The target is a cupin domain-containing protein from Prosthecomicrobium hirschii.

Target sequence: MSTPGVGPGRRPAILIDTVRRPGTGWAEDIRSCHHGAMTNLLDANLLDANLLDGCPDRPLADEIFSEILARDGMRIERIVSTGQATPAEAPWDQDHDEWVLLLAGSASLRLDGEADRILRPGDHAFIPARRRHWVLWTDPARPTVWLAVHWPPKSA

Starting minibinder sequence: NDEWEFLRALSEMFDDFFPDNNVTEEEYREFFRKFLRIIKEFFEEYLEDGDEPSDDAIYVILAILLHAAKGARRYYRQQEEEKKQ

Predicted starting complex, target first:
Amino acid sequence: MSTPGVGPGRRPAILIDTVRRPGTGWAEDIRSCHHGAMTNLLDANLLDANLLDGCPDRPLADEIFSEILARDGMRIERIVSTGQATPAEAPWDQDHDEWVLLLAGSASLRLDGEADRILRPGDHAFIPARRRHWVLWTDPARPTVWLAVHWPPKSA
Amino acid sequence: NDEWEFLRALSEMFDDFFPDNNVTEEEYREFFRKFLRIIKEFFEEYLEDGDEPSDDAIYVILAILLHAAKGARRYYRQQEEEKKQ
Repeated sequence: MSTPGVGPGRRPAILIDTVRRPGTGWAEDIRSCHHGAMTNLLDANLLDANLLDGCPDRPLADEIFSEILARDGMRIERIVSTGQATPAEAPWDQDHDEWVLLLAGSASLRLDGEADRILRPGDHAFIPARRRHWVLWTDPARPTVWLAVHWPPKSA
Repeated sequence: NDEWEFLRALSEMFDDFFPDNNVTEEEYREFFRKFLRIIKEFFEEYLEDGDEPSDDAIYVILAILLHAAKGARRYYRQQEEEKKQ
């Protein structure tokens, strides 16, 4: 879908802010269109300027997922949590390998079959494809910023 | 052959940016600006339109992101120490 006032050229760096819920996978995210393409053509200056900028000033019902880059089956996204937790009955279960890094805030991560971990800024985890996992909590007092990379697992 | 030349250059850039001195918030944010630019350049020059990245591309990206992890640990450890004073 094209927008008025946007000519042919490079894709905007901030493509879509999305909201996703556990158990639905990232391919079913709810798309949120920002105002006109001129804002999008700022090349995600907010994200290019700093991954830590643009966090909500109050808790939200759902996490915010922003795609930074996607090419060749690989996706890098920024996730902002404001106290959300994964429901016990609806784990994440996705068909891509994921590496996730916490840049701000704090969280606890449970991968099925492994001990729970507490993540602080600089901590990271690898989540294999099809490994059920939960975010047990995210910092209730400040935003938690994650950087996540997804790629297809090697099938052989 | 330059499979890992990019990673060596990145490691050297990281050492130049975090030279064991305390880092200001602005310097920390500037590190991430340069960091994201490097990832974008890698995506533009080494990845193609397709559905499956090579093993080398995956390893390079993960190595780049580990430098972000080291930077975040350094900065937030510093912040915790400053709160104790």

Every structure and binding outcome here is a computed prediction, with no experiment behind it.

## Trial 1: position 36

The L to Q substitution at position 36, in the binder's second helix, sharply reduces predicted affinity. Leucine rests against target L51, whereas with glutamine the binder cannot be placed reliably at all. A polar amide probably suits this greasy contact poorly.

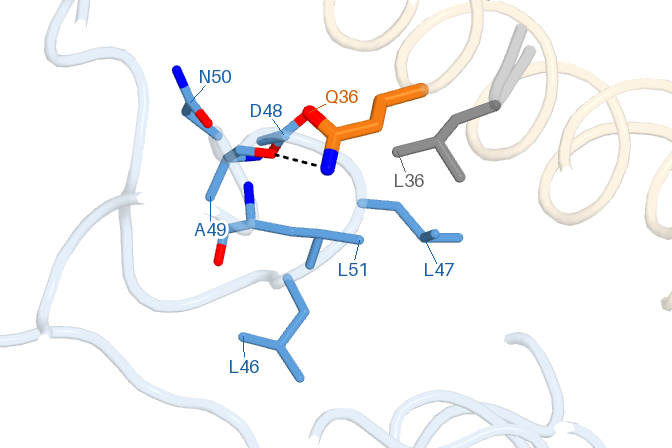
L to Q at position 36, with the old side chain gray, the new one orange, and target residues L46 through L51 blue. Only one of the repeated predictions is pictured each time, with dashes for its possible hydrogen bonds; only those that persist from model to model count as bonds in the text.

## Trial 2: position 73

Once we change R to K at position 73, in the third helix, the binder is expected to grip more tightly. Lysine keeps the contact with target G122 and the salt bridge to D123, but gives up arginine's hydrogen bond to the G122 backbone. These contacts don't explain the gain. K73 joins the parent sequence, the best design so far, on which each trial builds.

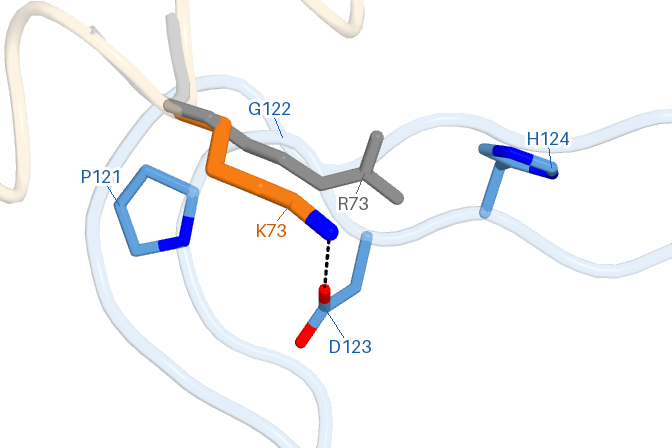
R to K at position 73, beside target G122 and D123.

## Trial 3: position 47

Versus the parent sequence, L to Y at position 47 is predicted to bind worse. We are now in the loop between the binder's second and third helices. Tyrosine still touches target R71, but the backbone hydrogen bond to it disappears, and the binder shifts, losing another between its E52 and target D72. The ring may be too bulky here.

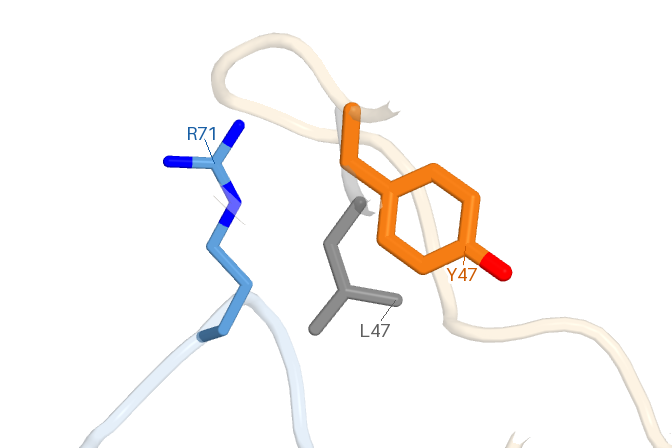
L to Y at position 47 near target R71, with the old binder overlaid on the new pose.

## Trial 4: position 53

The P to M substitution at position 53 greatly reduces modelled affinity. This loop proline nestles among target D72, G73, M74 and P152. Of those, methionine keeps only M74, and the binder moves, although the backbone hydrogen bond to target K154 survives.

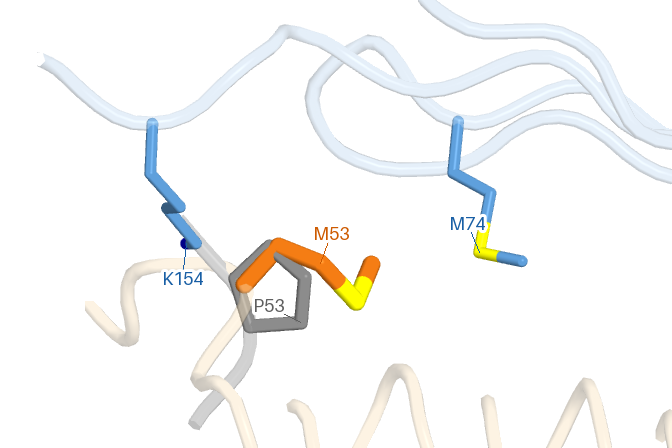
P to M at position 53 near target M74 and K154, with the old binder overlaid on the new pose.

## Trial 5: position 53

Once we change P to L at position 53, the predicted grip is far looser than the parent's. Leucine retains the same contacts as methionine, and again the binder shifts. Together, these trials suggest that hydrophobicity isn't enough: proline's compact ring probably both fits the surface and holds the loop in shape.

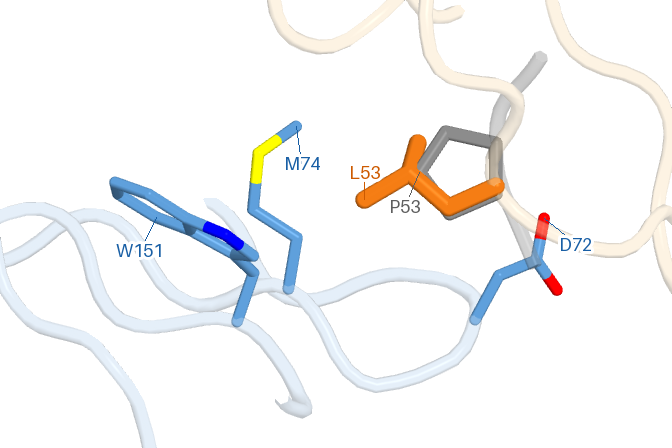
P to L at position 53 near target D72, M74 and W151, with the old binder overlaid on the new pose.

## Trial 6: position 50

Versus the parent sequence, G to N at position 50 is computed to bind worse. This loop glycine forms backbone-to-backbone hydrogen bonds with target D72 and G73. Asparagine bonds only to D72, and the binder settles differently. Glycine may allow a turn that asparagine makes less comfortably.

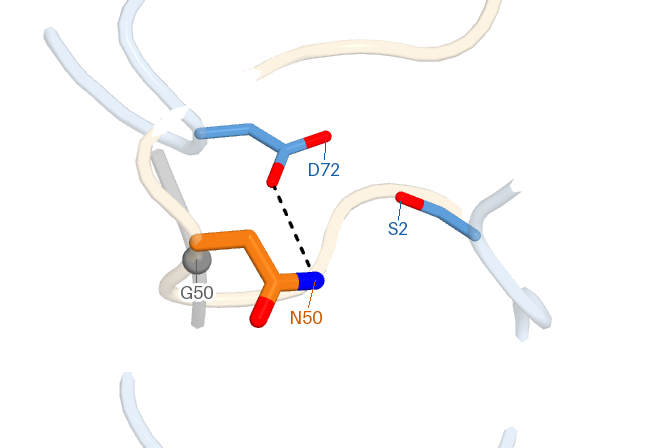
G to N at position 50 near target S2 and D72, with the old binder overlaid on the new pose.

## Trial 7: position 48

The E to Y substitution at position 48, also in the loop, strongly reduces predicted affinity. Glutamate makes a backbone hydrogen bond to target R71, while the tyrosine variant yields no trustworthy arrangement of the complex. Tyrosine has the same backbone atoms, so that contact alone doesn't explain the loss.

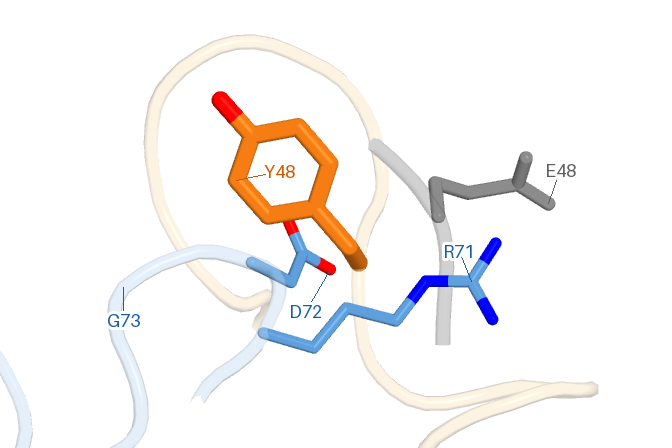
E to Y at position 48 near target R71, D72 and G73, with the variant overlaid on the earlier pose.

## Trial 8: position 36

Once we change L to W at position 36, the binder is expected to hold on far more loosely. As with glutamine, replacing the leucine that meets target L51 leaves no dependable placement. Tryptophan is hydrophobic but much larger, so size and shape seem to matter as well as polarity.

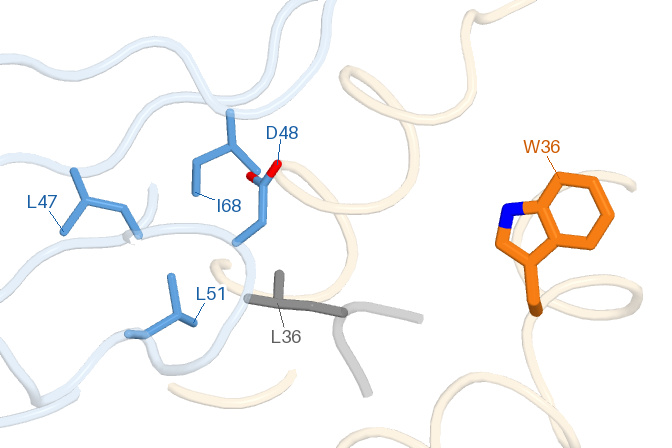
L to W at position 36 near target L47, L51 and I68, with the variant overlaid on the earlier pose.

## Trial 9: position 65

Versus the parent sequence, L to M at position 65 is predicted to bind better. From the third helix, leucine touches target W99 and V149. Methionine keeps both and also reaches L147, so its longer, flexible chain plausibly fills this hydrophobic patch more fully. We carry M65 forward.

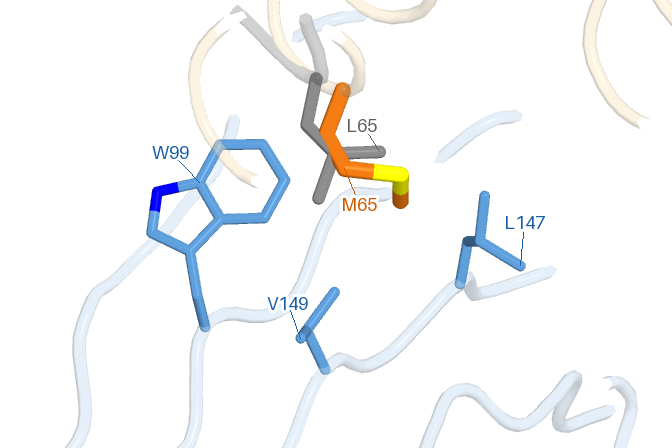
L to M at position 65, beside target W99, L147 and V149.

## Trial 10: position 30

The E to Q substitution at position 30, in the second helix, reduces computed affinity. Either side chain only grazes target N50. Farther away, binder E44 loses its backbone hydrogen bond to target R71, but nothing local explains why removing this charge hurts.

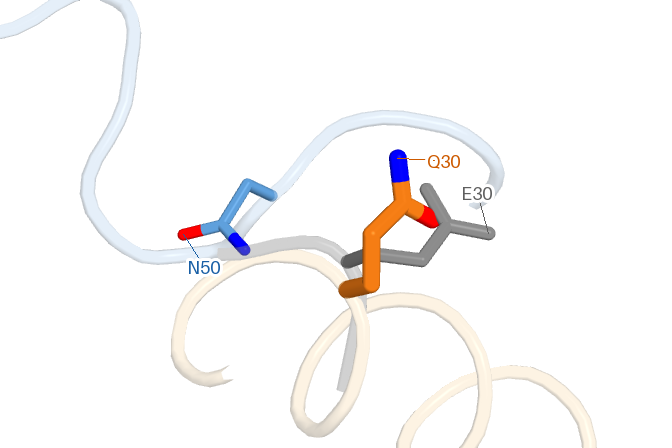
E to Q at position 30, beside target N50.

## Trial 11: position 72

Once we change A to V at position 72, in the third helix, the modelled grip tightens. Alanine touches only target P121, while valine adds L103 and G122. Other contacts come and go, but the likely benefit is a little more hydrophobic bulk where there is room for it. V72 joins M65 and K73 in the parent sequence.

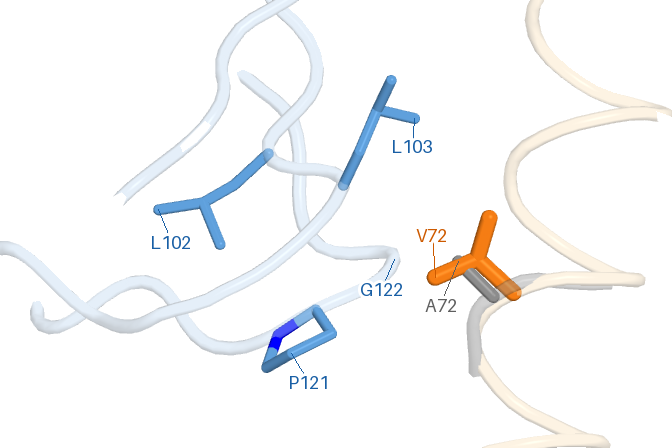
A to V at position 72, beside target L103, P121 and G122.

## Trial 12: position 40

Versus the parent sequence, K to M at position 40 is predicted to bind far worse. This second-helix lysine just brushes target L69, whereas methionine presses against L46, L47 and L69. Yet the binder shifts: its F32 leaves target L51, and its E48 and G50 lose backbone hydrogen bonds to target D72. The local gain apparently comes at the expense of the wider fit.

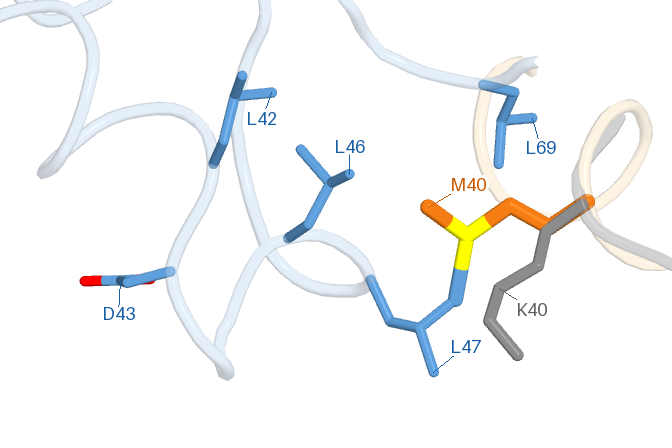
K to M at position 40, beside target L46, L47 and L69.

## Trial 13: position 43

The F to I substitution at position 43 greatly reduces predicted affinity. Near the end of the second helix, phenylalanine spans target L69, A70, R71, M74 and I76. Isoleucine loses A70, M74 and the backbone hydrogen bond to R71, and binder I39 parts from target L69 and I76. The smaller, branched side chain seems unable to cover what the ring does.

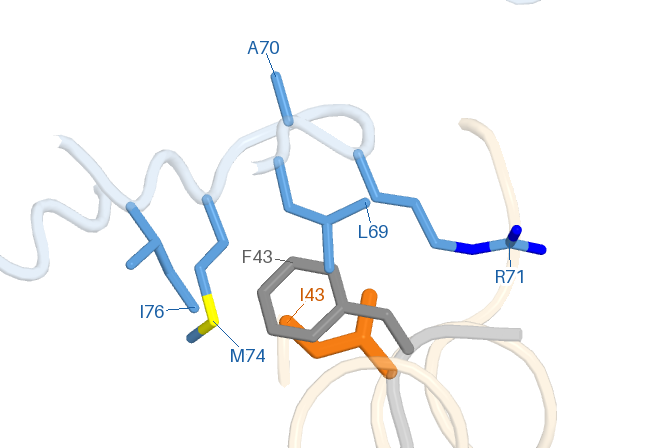
F to I at position 43, beside target L69, A70, R71, M74 and I76.

## Trial 14: position 65

Once we change M to L at position 65, restoring the original residue, the expected grip is far looser than the parent's. Target W99 and V149 stay in contact, but L147 slips out of reach, and as the binder shifts, its F35 loses L147 too. This supports the idea that methionine's reach matters, now with V72 present.

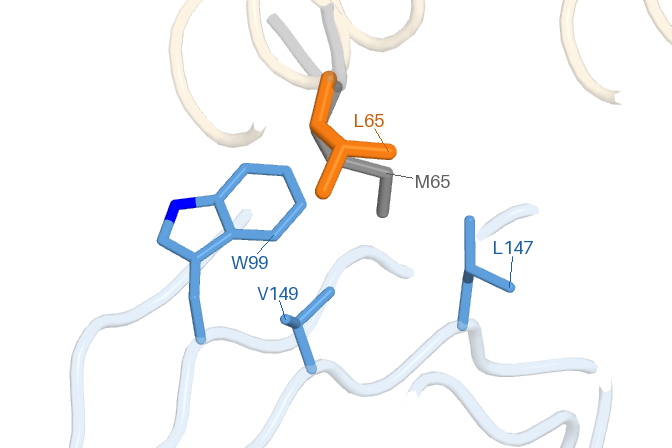
M to L at position 65, beside target W99, L147 and V149.

## Trial 15: position 52

Versus the parent sequence, E to P at position 52 is computed to bind much worse. This loop glutamate makes a backbone-to-backbone hydrogen bond with target D72 and a salt bridge with K154. Proline loses both and hardly meets D72. Its missing backbone NH and restricted geometry are likely causes.

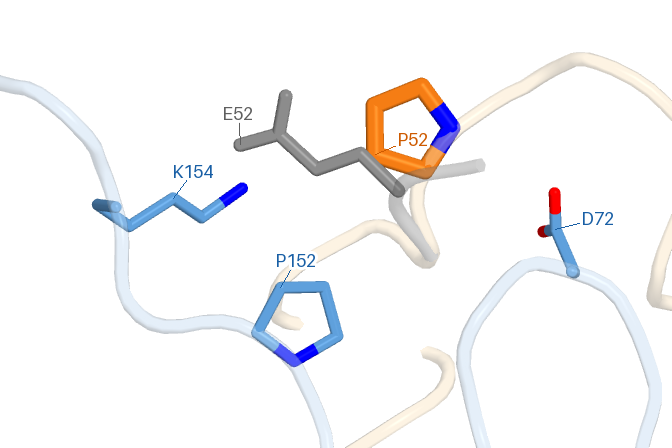
E to P at position 52, beside target D72, P152 and K154.

## Trial 16: position 33

The R to K substitution at position 33 is roughly neutral for predicted affinity. From the second helix, arginine skims target L47 through N50, while lysine settles against D48. Either flexible, positive side chain appears acceptable, and the parent sequence keeps arginine.

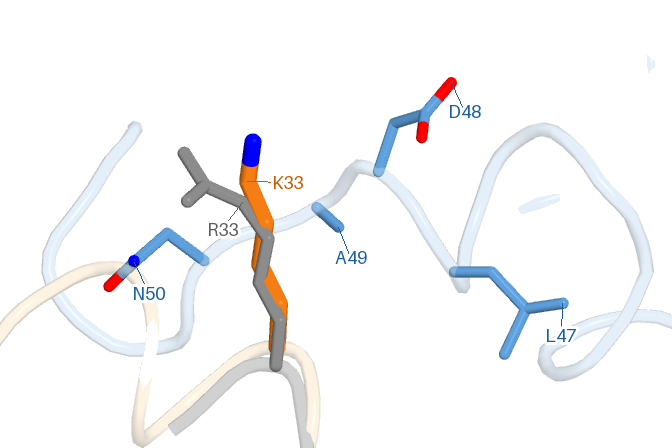
R to K at position 33, beside target L47 through N50.

## Trial 17: position 52

Once we change E to K at position 52, the binder is expected to grip about as tightly as the parent does. The salt bridge to target K154 goes, but lysine preserves the backbone bond to D72, touches P152 and hydrogen-bonds to the P153 backbone. Set beside proline, this suggests that the backbone matters more than the charge, though the new contacts may compensate. We keep E52.

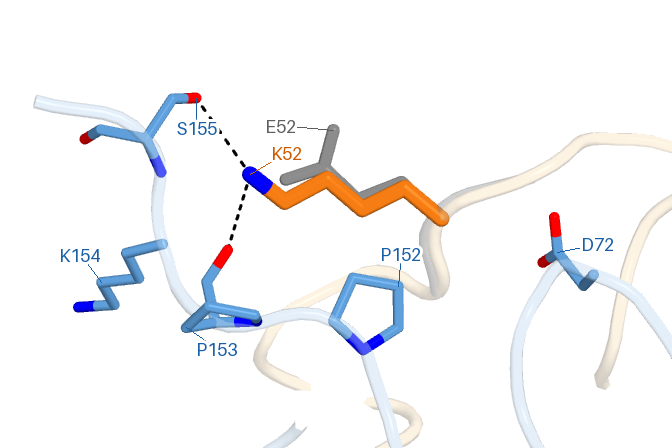
E to K at position 52, beside target D72, P152, P153 and K154.

## Trial 18: position 33

Versus the parent sequence, R to W at position 33 is predicted to bind far worse. Tryptophan leans on target L47 and D48, which arginine only skims. The binder shifts, and its E44, E48 and P53 lose contacts with target R71, D72 and G73, respectively. Since lysine is tolerated, rigid bulk or the lost charge may be responsible.

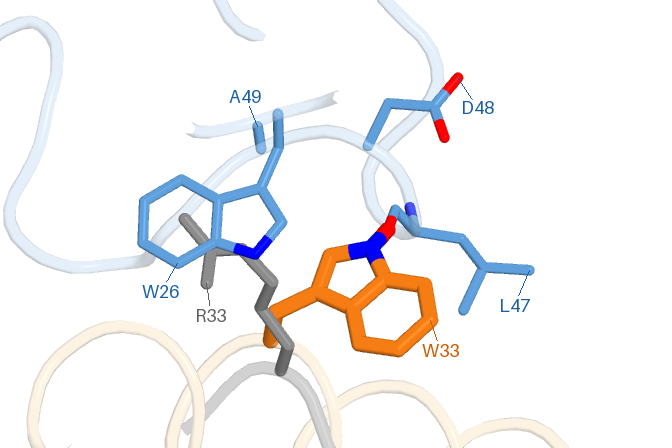
R to W at position 33 near target W26, L47 and D48, with the old binder overlaid on the new pose.

## What the predictions favor

The best design carries three mutations: L to M at position 65, A to V at position 72 and R to K at position 73. It is predicted to bind far better than the starting design, with a confidently modelled interface.

Final sequence: NDEWEFLRALSEMFDDFFPDNNVTEEEYREFFRKFLRIIKEFFEEYLEDGDEPSDDAIYVILAIMLHAAKGVKRYYRQQEEEKKQ

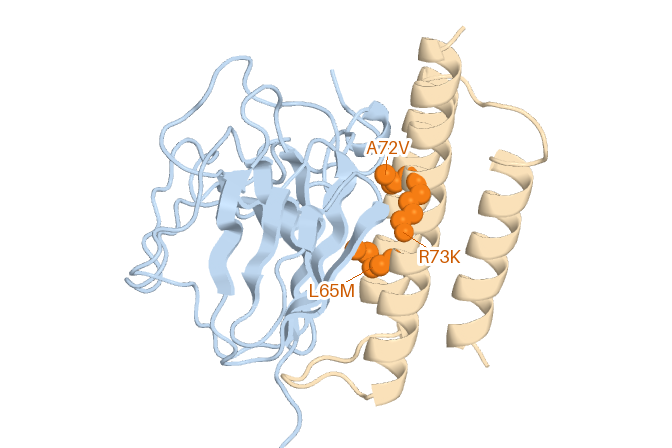
The final complex, with the target pale blue, the binder pale orange and the side chains that differ from the start as orange spheres.

So what does this target want? On the binder's third helix, the predictions favor modest refinements: a flexible methionine at 65 against target W99, L147 and V149, a valine at 72 against L103 and P121, and a lysine at 73 beside D123.

On the second helix, they favor leucine at 36 against target L51, and phenylalanine at 43 across the patch around L69 and M74. In the binder's loop, they favor keeping L47, E48, G50 and P53, along with the backbone hydrogen bonds to target R71 and D72. Binder position 52 accepts glutamate or lysine, and 33 accepts arginine or lysine.

They argue against proline at 52, glutamine at 30, and added hydrophobic contact at 33 or 40 that moves the binder and costs the loop its hydrogen bonds.